# Side-chain edits in a minibinder against a recombinase family protein

The surface covered by the binder was a largely helical face of a recombinase family protein from Alphaproteobacteria, with exposed hydrophobic side chains bordered by loops and charged residues. The binder was a 90-residue miniprotein that contacted this face through two helices. All structures and binding effects described here were computed, and experiments would be required to confirm them.

Target sequence: MIIGVARTSTLEQVAGLEAQVRQLEEYGCERVYQEQVSSVGERVKLEEALGSLRADDKLVVTKLDRLARSVQHLGQIIDRVNSAGASLVILDMGGTAVDTSNATGKLILNVMSSVSQFEREMMLERQT

Starting binder sequence: GEEEEEEEGESAEERELKRILRHVLRWLMRLMRKQMPPLKRMIAELEEELEDDDDDDEEEEEEELEELKMDLKRYKQMMDQFEKMVEALQ

The starting design could not be placed on the target with confidence. Each round edited the parent, meaning the best design up to that point, and was compared with it. Edits always refer to the binder.

## Round 1: I20Q

Ile20, in binder helix 1, had no assignable contacts in the uncertain starting complex. Its replacement by glutamine ranked higher and became the parent. Gln20 lay against target Met93 and Val98 and hydrogen-bonded to Thr96 and the Ala97 backbone. Its amide probably helped locate the binder on this loop, offering polar bonds that isoleucine cannot make.

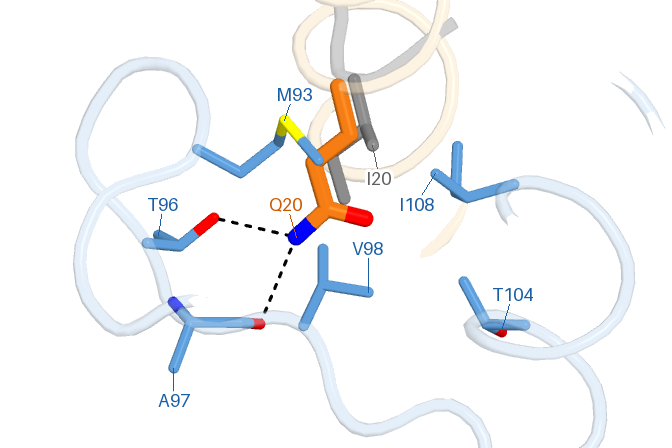
I20Q with target Met93, Thr96, Ala97, Val98, Thr104 and Ile108; close-ups show the old side chain in gray, the new one in orange and target residues in blue. These views use one predicted model apiece and draw its polar contacts as dashes; the text goes by what most predictions agree on, which may be fewer bonds.

## Round 2: L17D + L21I + L39F

In helix 1, Leu17 touched target Leu107, Leu21 touched target Ile108, and Leu39 had no consistent partner. The combination brought a large predicted loss and was discarded. No reliable binding pose remained. A carboxylate beside a hydrophobic patch was a plausible cause, but the edits were not separated.

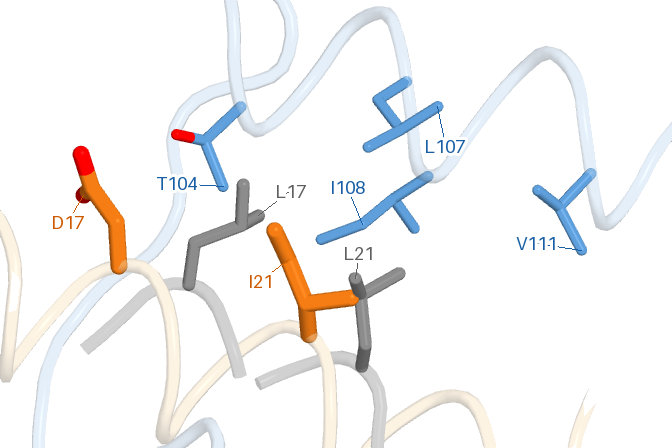
L17D and L21I with target Thr104, Leu107, Ile108 and Val111.

## Round 3: E64R + E67R

In helix 2, Glu64 made no persistent target contact and Glu67 only grazed target Arg126. Predicted affinity increased, and both edits were kept. The arginines made no new contacts, leaving the gain unexplained at that level. Reducing the binder's considerable negative charge may have helped.

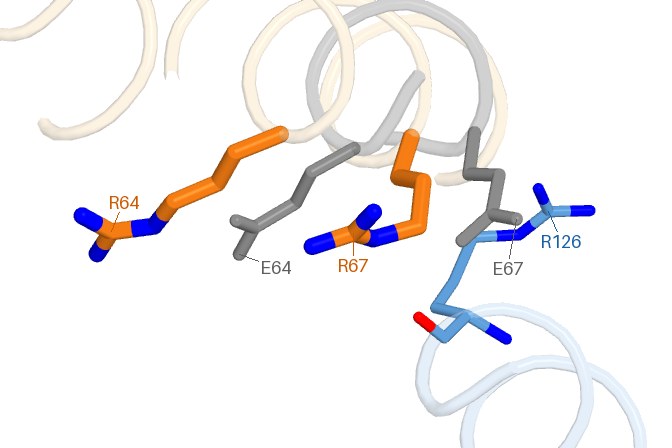
E64R and E67R with target Arg126.

## Round 4: L17V

Binder Leu17 rested on target Leu107. Shortening it to valine was predicted to be neutral, and the parent was retained. Val17 touched target Thr104 instead, suggesting that one modest contact could substitute for another at this edge.

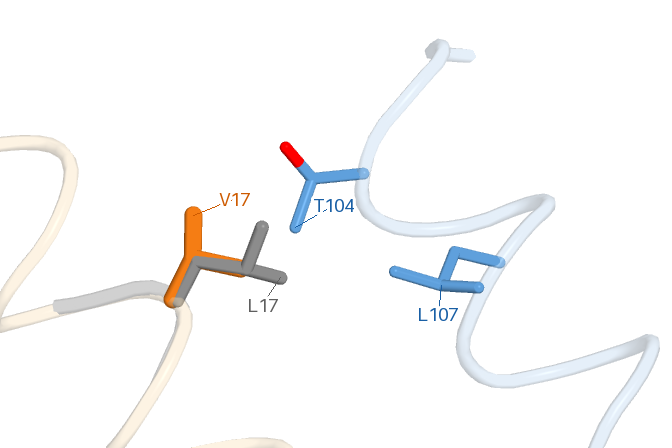
L17V with target Thr104 and Leu107.

## Round 5: M32L + M78F

Met32 in helix 1 contacted target Val115, while Met78 in helix 2 contacted target Phe118. The double variant ranked far lower and was dropped. Leu32 reached target Val71, Val115 and Glu119, and Phe78 stayed on Phe118, but binder Leu28 lost target Val111 and binder Arg74 lost Phe118. The less flexible replacements may have disturbed neighboring packing.

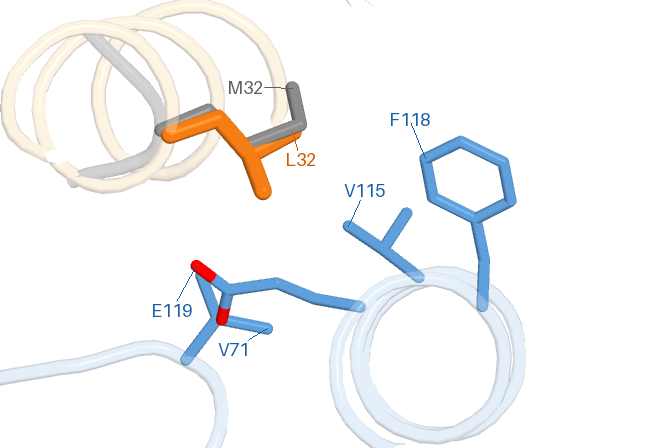
M32L with target Val71, Val115, Phe118 and Glu119.

## Round 6: Q20N

Binder Gln20 packed against target Met93 and Val98 and hydrogen-bonded to Thr96 and the Ala97 backbone. With asparagine, predicted affinity decreased, so glutamine stayed. Asn20 kept these contacts except the backbone bond, and binder Leu28 lost target Val111. Being one methylene shorter, asparagine probably could not reach as far along the loop.

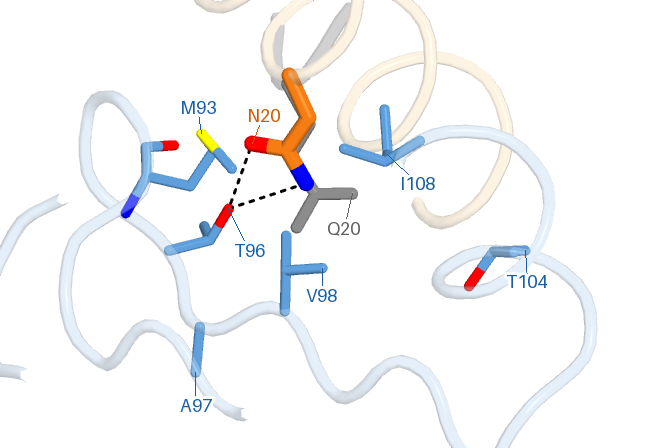
Q20N with target Met93, Thr96, Ala97, Val98, Thr104 and Ile108.

## Round 7: R74Y

Arg74, in helix 2, lay across target Phe118 and Met122 and formed a salt bridge with Glu125. Tyrosine was predicted to be strongly deleterious and was rejected. It kept the hydrophobic partners without the salt bridge, while binder Leu28 lost target Val111 and Met112, and binder Met32 lost Val115. A rigid, uncharged ring apparently suited this site less than a flexible basic chain.

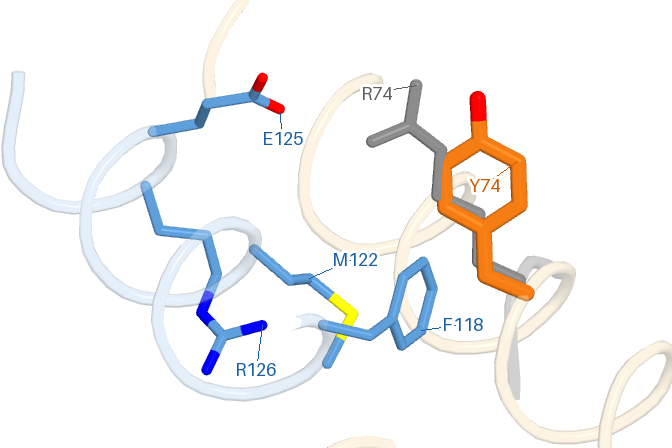
R74Y with target Phe118, Met122, Glu125 and Arg126.

## Round 8: E16T + D71V + R74K

Binder Glu16, in helix 1, touched and hydrogen-bonded to target Thr96. In helix 2, Asp71 contacted target Met122 and formed a salt bridge with Arg126, while Arg74 contacted Phe118, Met122 and Glu125. Together the edits gave a large predicted gain and defined the next parent.

Thr16 still touched Thr96, Val71 packed against target Met122, Glu125 and Arg126, and Lys74 remained on Phe118 and Met122. The hydrogen bond and salt bridges of the old residues were gone. Elsewhere, binder Met32 gained target Phe118 and binder Gln35 hydrogen-bonded to Arg126, although binder Leu21 and Leu28 lost Leu107 and Val111, respectively. Valine may have suited the nonpolar surface of Met122 better than aspartate, but no single edit could be credited.

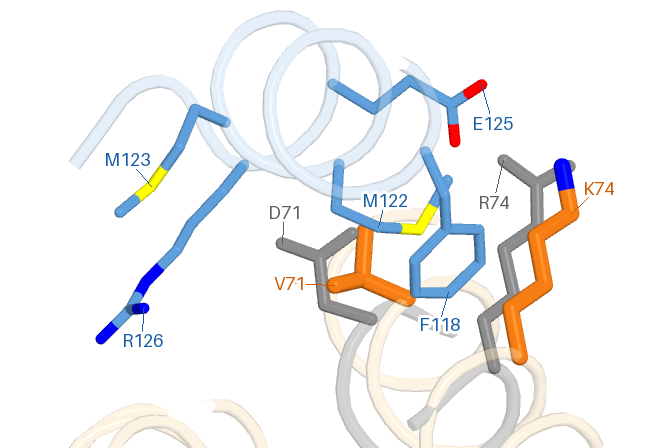
D71V and R74K with target Phe118, Met122, Met123, Glu125 and Arg126.

## Round 9: R19H + L31I

In helix 1, Arg19 only brushed target Gly94, and Leu31 contacted target Ser70 and Val71. Predicted affinity fell sharply, and neither edit was kept. His19 remained marginal, Ile31 retained only Val71, and binder Leu28 lost target Met112. Branching near the backbone may have fitted poorly at position 31, although R19H could also have contributed.

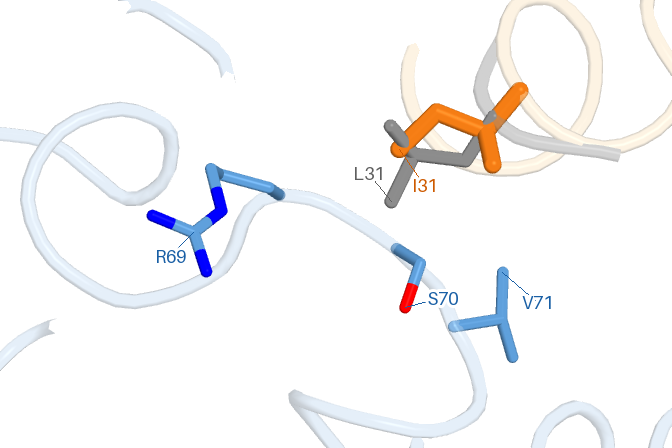
L31I with target Arg69, Ser70 and Val71.

## Round 10: M78F

Binder Met78 lay against target Phe118. Phenylalanine alone ranked far lower, leaving the parent unchanged. The ring contacted target Val115 instead. Binder Leu21, Leu28 and Gln35 gained contacts, but Leu28 lost target Val115, Leu31 lost target Val71, and Met32 lost Phe118. The bulkier residue probably forced a less favorable arrangement of the hydrophobic center.

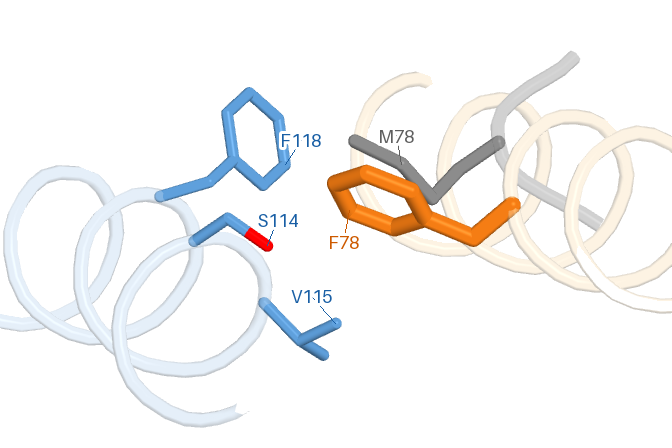
M78F with target Ser114, Val115 and Phe118.

## Round 11: M32L + D80A

Binder Met32 spanned target Val115 and Phe118, whereas Asp80 in helix 2 had no regular partner. The pair produced a large predicted loss and was set aside. Ala80 made no lasting contact, and Leu32 touched only target Val71. Binder Gln35 traded its bond to Arg126 for one to the target Val71 backbone, while binder Leu28 lost Met112 and binder Val71 lost Glu125. Loss of methionine's reach was a likely explanation, though M32L was not isolated.

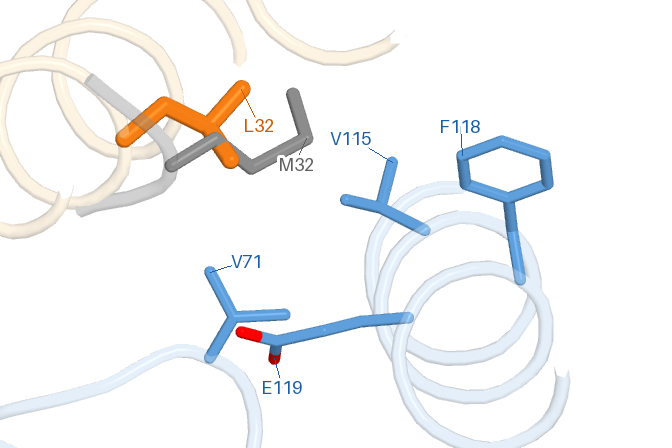
M32L with target Val71, Val115, Phe118 and Glu119.

## Round 12: P38E + Y75F

Pro38 in helix 1 lightly touched target Arg126. Tyr75 in helix 2 packed against target Phe118 and Met122 and hydrogen-bonded to Glu119. The edits were predicted to be strongly deleterious and were not adopted. Glu38 found no stable partner, and Phe75 contacted target Val71 and Phe118 with no bond to Glu119. Several helix 1 residues gained target Val111, but binder Met32 lost Val115, and binder Gln35 and Leu68 lost Arg126. Either edit might have caused this rearrangement.

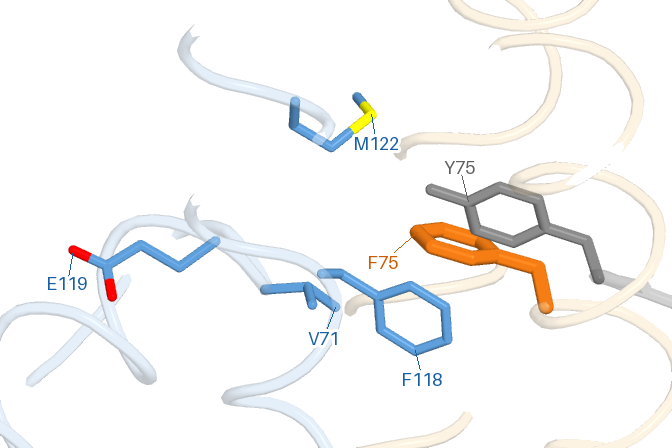
Y75F with target Val71, Phe118, Glu119 and Met122.

## Round 13: Y75F

This edit removed only the hydroxyl through which binder Tyr75 bonded to target Glu119. Predicted affinity decreased steeply, and tyrosine was retained. Phe75 still packed against target Phe118 and Met122, but the Glu119 bond disappeared, as did the bond from binder Gln35 to Arg126. The hydroxyl thus appeared to supply something that ring packing could not.

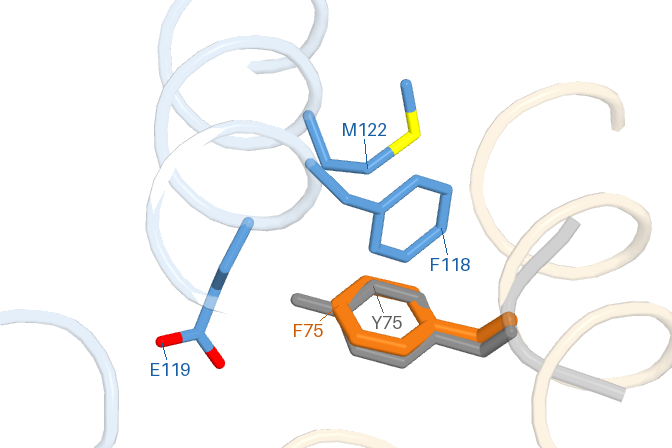
Y75F with target Phe118, Glu119 and Met122.

## Round 14: L31H + P38E + M78F

Binder Leu31 touched target Ser70 and Val71, Pro38 grazed Arg126, and Met78 contacted Phe118. The triple variant ranked far lower and was discarded. Its placement on the target was too uncertain to assign contacts. M78F, already unfavorable alone, could have accounted for much of the loss.

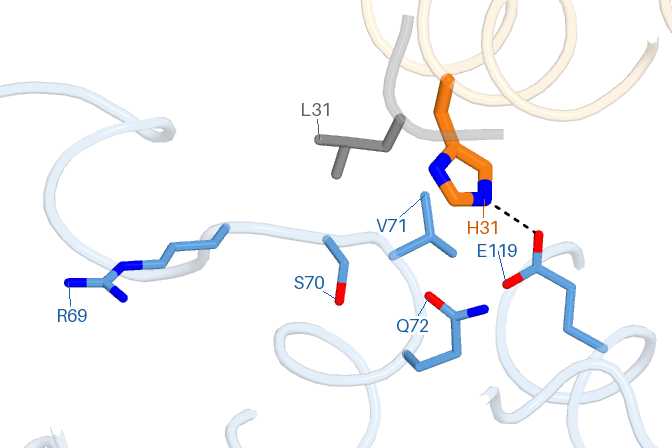
L31H with target Arg69, Ser70, Val71, Gln72 and Glu119.

## Round 15: E14M

Glu14, in helix 1, had no sustained contact with the target. Methionine left predicted affinity essentially unchanged and was not carried forward. It also found no partner, consistent with a position outside the interface.

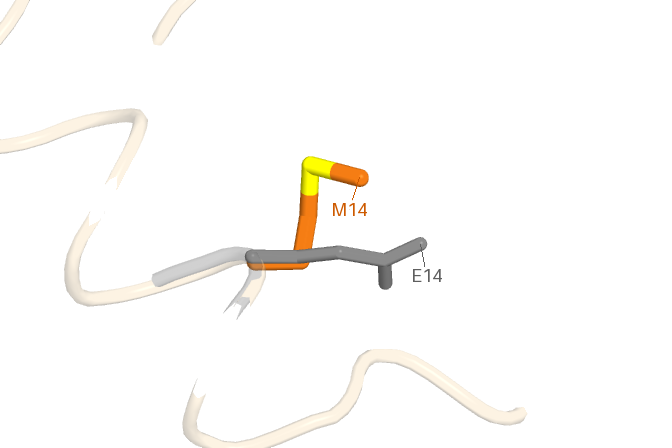
E14M, with no target residue near enough to be drawn.

## Round 16: L31H

Binder Leu31, which lay against target Ser70 and Val71, was changed to histidine alone. The edit was predicted to be beneficial and entered the parent. His31 hydrogen-bonded to the backbone of target Arg69. Binder Trp27 and Leu28 gained target Val71, although Leu28 lost Met112. A polar ring probably suited the exposed loop backbone while its neighbors took over the packing. The other edits in round 14 had apparently masked this benefit.

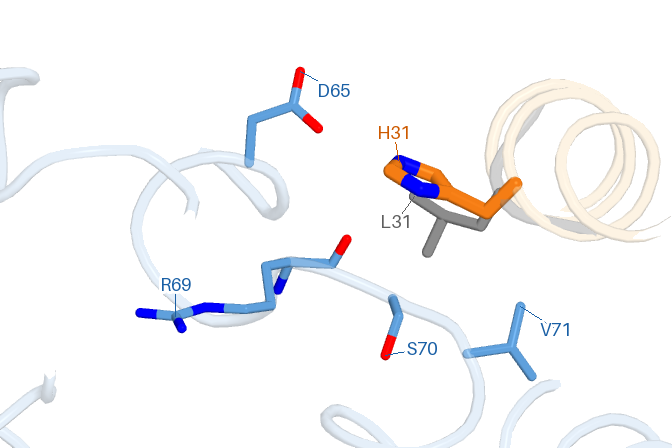
L31H with target Asp65, Arg69, Ser70 and Val71.

## Round 17: Y75F

In the His31 parent, binder Tyr75 contacted target Phe118, Glu119 and Met122 and still hydrogen-bonded to Glu119. Phenylalanine ranked lower and was rejected. Phe75 kept the packing, and both it and binder Gln35 gained target Met123, but the hydrogen bonds to Glu119 and Arg126 were again lost. Broader packing seemingly did not compensate for them.

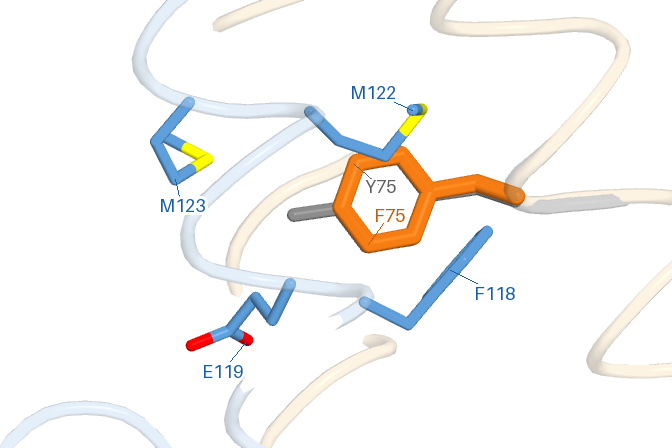
Y75F with target Phe118, Glu119, Met122 and Met123.

## Round 18: M78F

Binder Met78 still rested on target Phe118 in this parent. Phenylalanine gave a predicted loss, so methionine stayed. Phe78 touched both target Val115 and Phe118, and binder Gln35 gained Met123, but binder Trp27 lost target Val71. As before, the ring seemed to be accommodated at the expense of helix 1 packing.

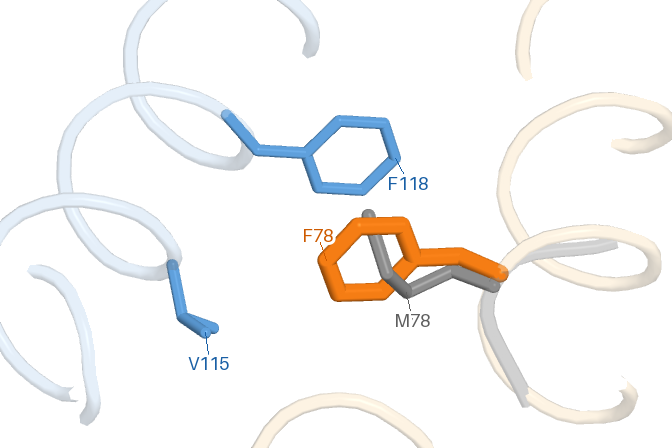
M78F with target Val115 and Phe118.

## Round 19: K74V

Binder Lys74 extended across target Phe118 and Met122. Valine caused a large drop in predicted affinity and was not kept. It reached only Phe118, and the binder shifted. Binder Arg19, Gln20 and Val24 gained contacts, but Trp27 lost target Ala68 and its hydrogen bond to Asp65, and Arg30 lost its salt bridge to Asp65. A long side chain here probably helped maintain the orientation of the whole binder.

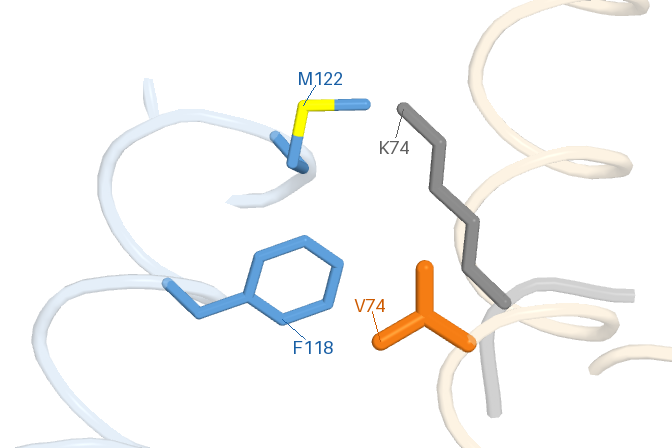
K74V with target Phe118 and Met122.

## The final design

The best design came from round 16 and carried E16T + I20Q + L31H + E64R + E67R + D71V + R74K. It ranked far higher than the start, and its interface was predicted with confidence.

Final binder sequence: GEEEEEEEGESAEERTLKRQLRHVLRWLMRHMRKQMPPLKRMIAELEEELEDDDDDDEEEEEERLERLKMVLKKYKQMMDQFEKMVEALQ

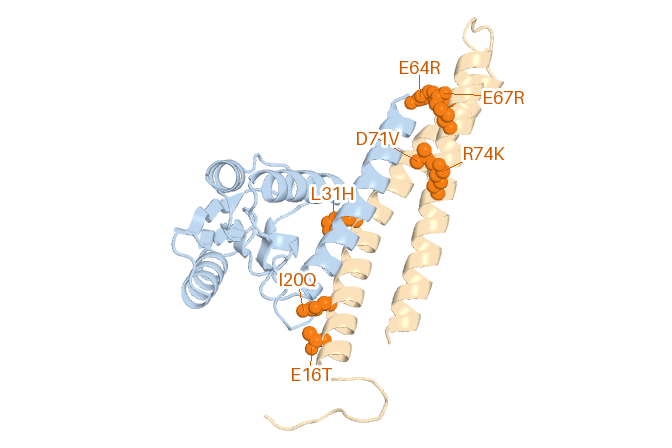
The final complex, with the target in pale blue, the binder in pale orange and side chains that differ from the start as orange spheres.

## What the predictions favor on this target

The predictions favored a hydrophobic center held between polar contacts. Binder Leu17, Leu21, Val24, Leu28, Met32, Met78 and Phe82 covered the target helix from Leu107 to Phe118, while binder Val71, Lys74 and Tyr75 converged on Met122. Binder Trp27 packed against the region from target Leu64 to Leu74 and, with Arg30, engaged Asp65. Binder Gln35 and Arg67 hydrogen-bonded to target Arg126 and Thr128, respectively. Several of these positions were never varied.

The clearest preferences were for glutamine at binder position 20 to reach target Thr96 and Ala97, histidine at 31 for the Arg69 backbone, a long basic chain at 74, tyrosine at 75 for Glu119, and flexible methionine at 78. Positions 14 and 17 tolerated methionine and valine, respectively.

The predictions argued against shortening Gln20, placing tyrosine or valine at 74, removing the Tyr75 hydroxyl, or putting phenylalanine at 78. Aspartate at 17 and leucine at 32 were also suspect, although each was tested only alongside other edits.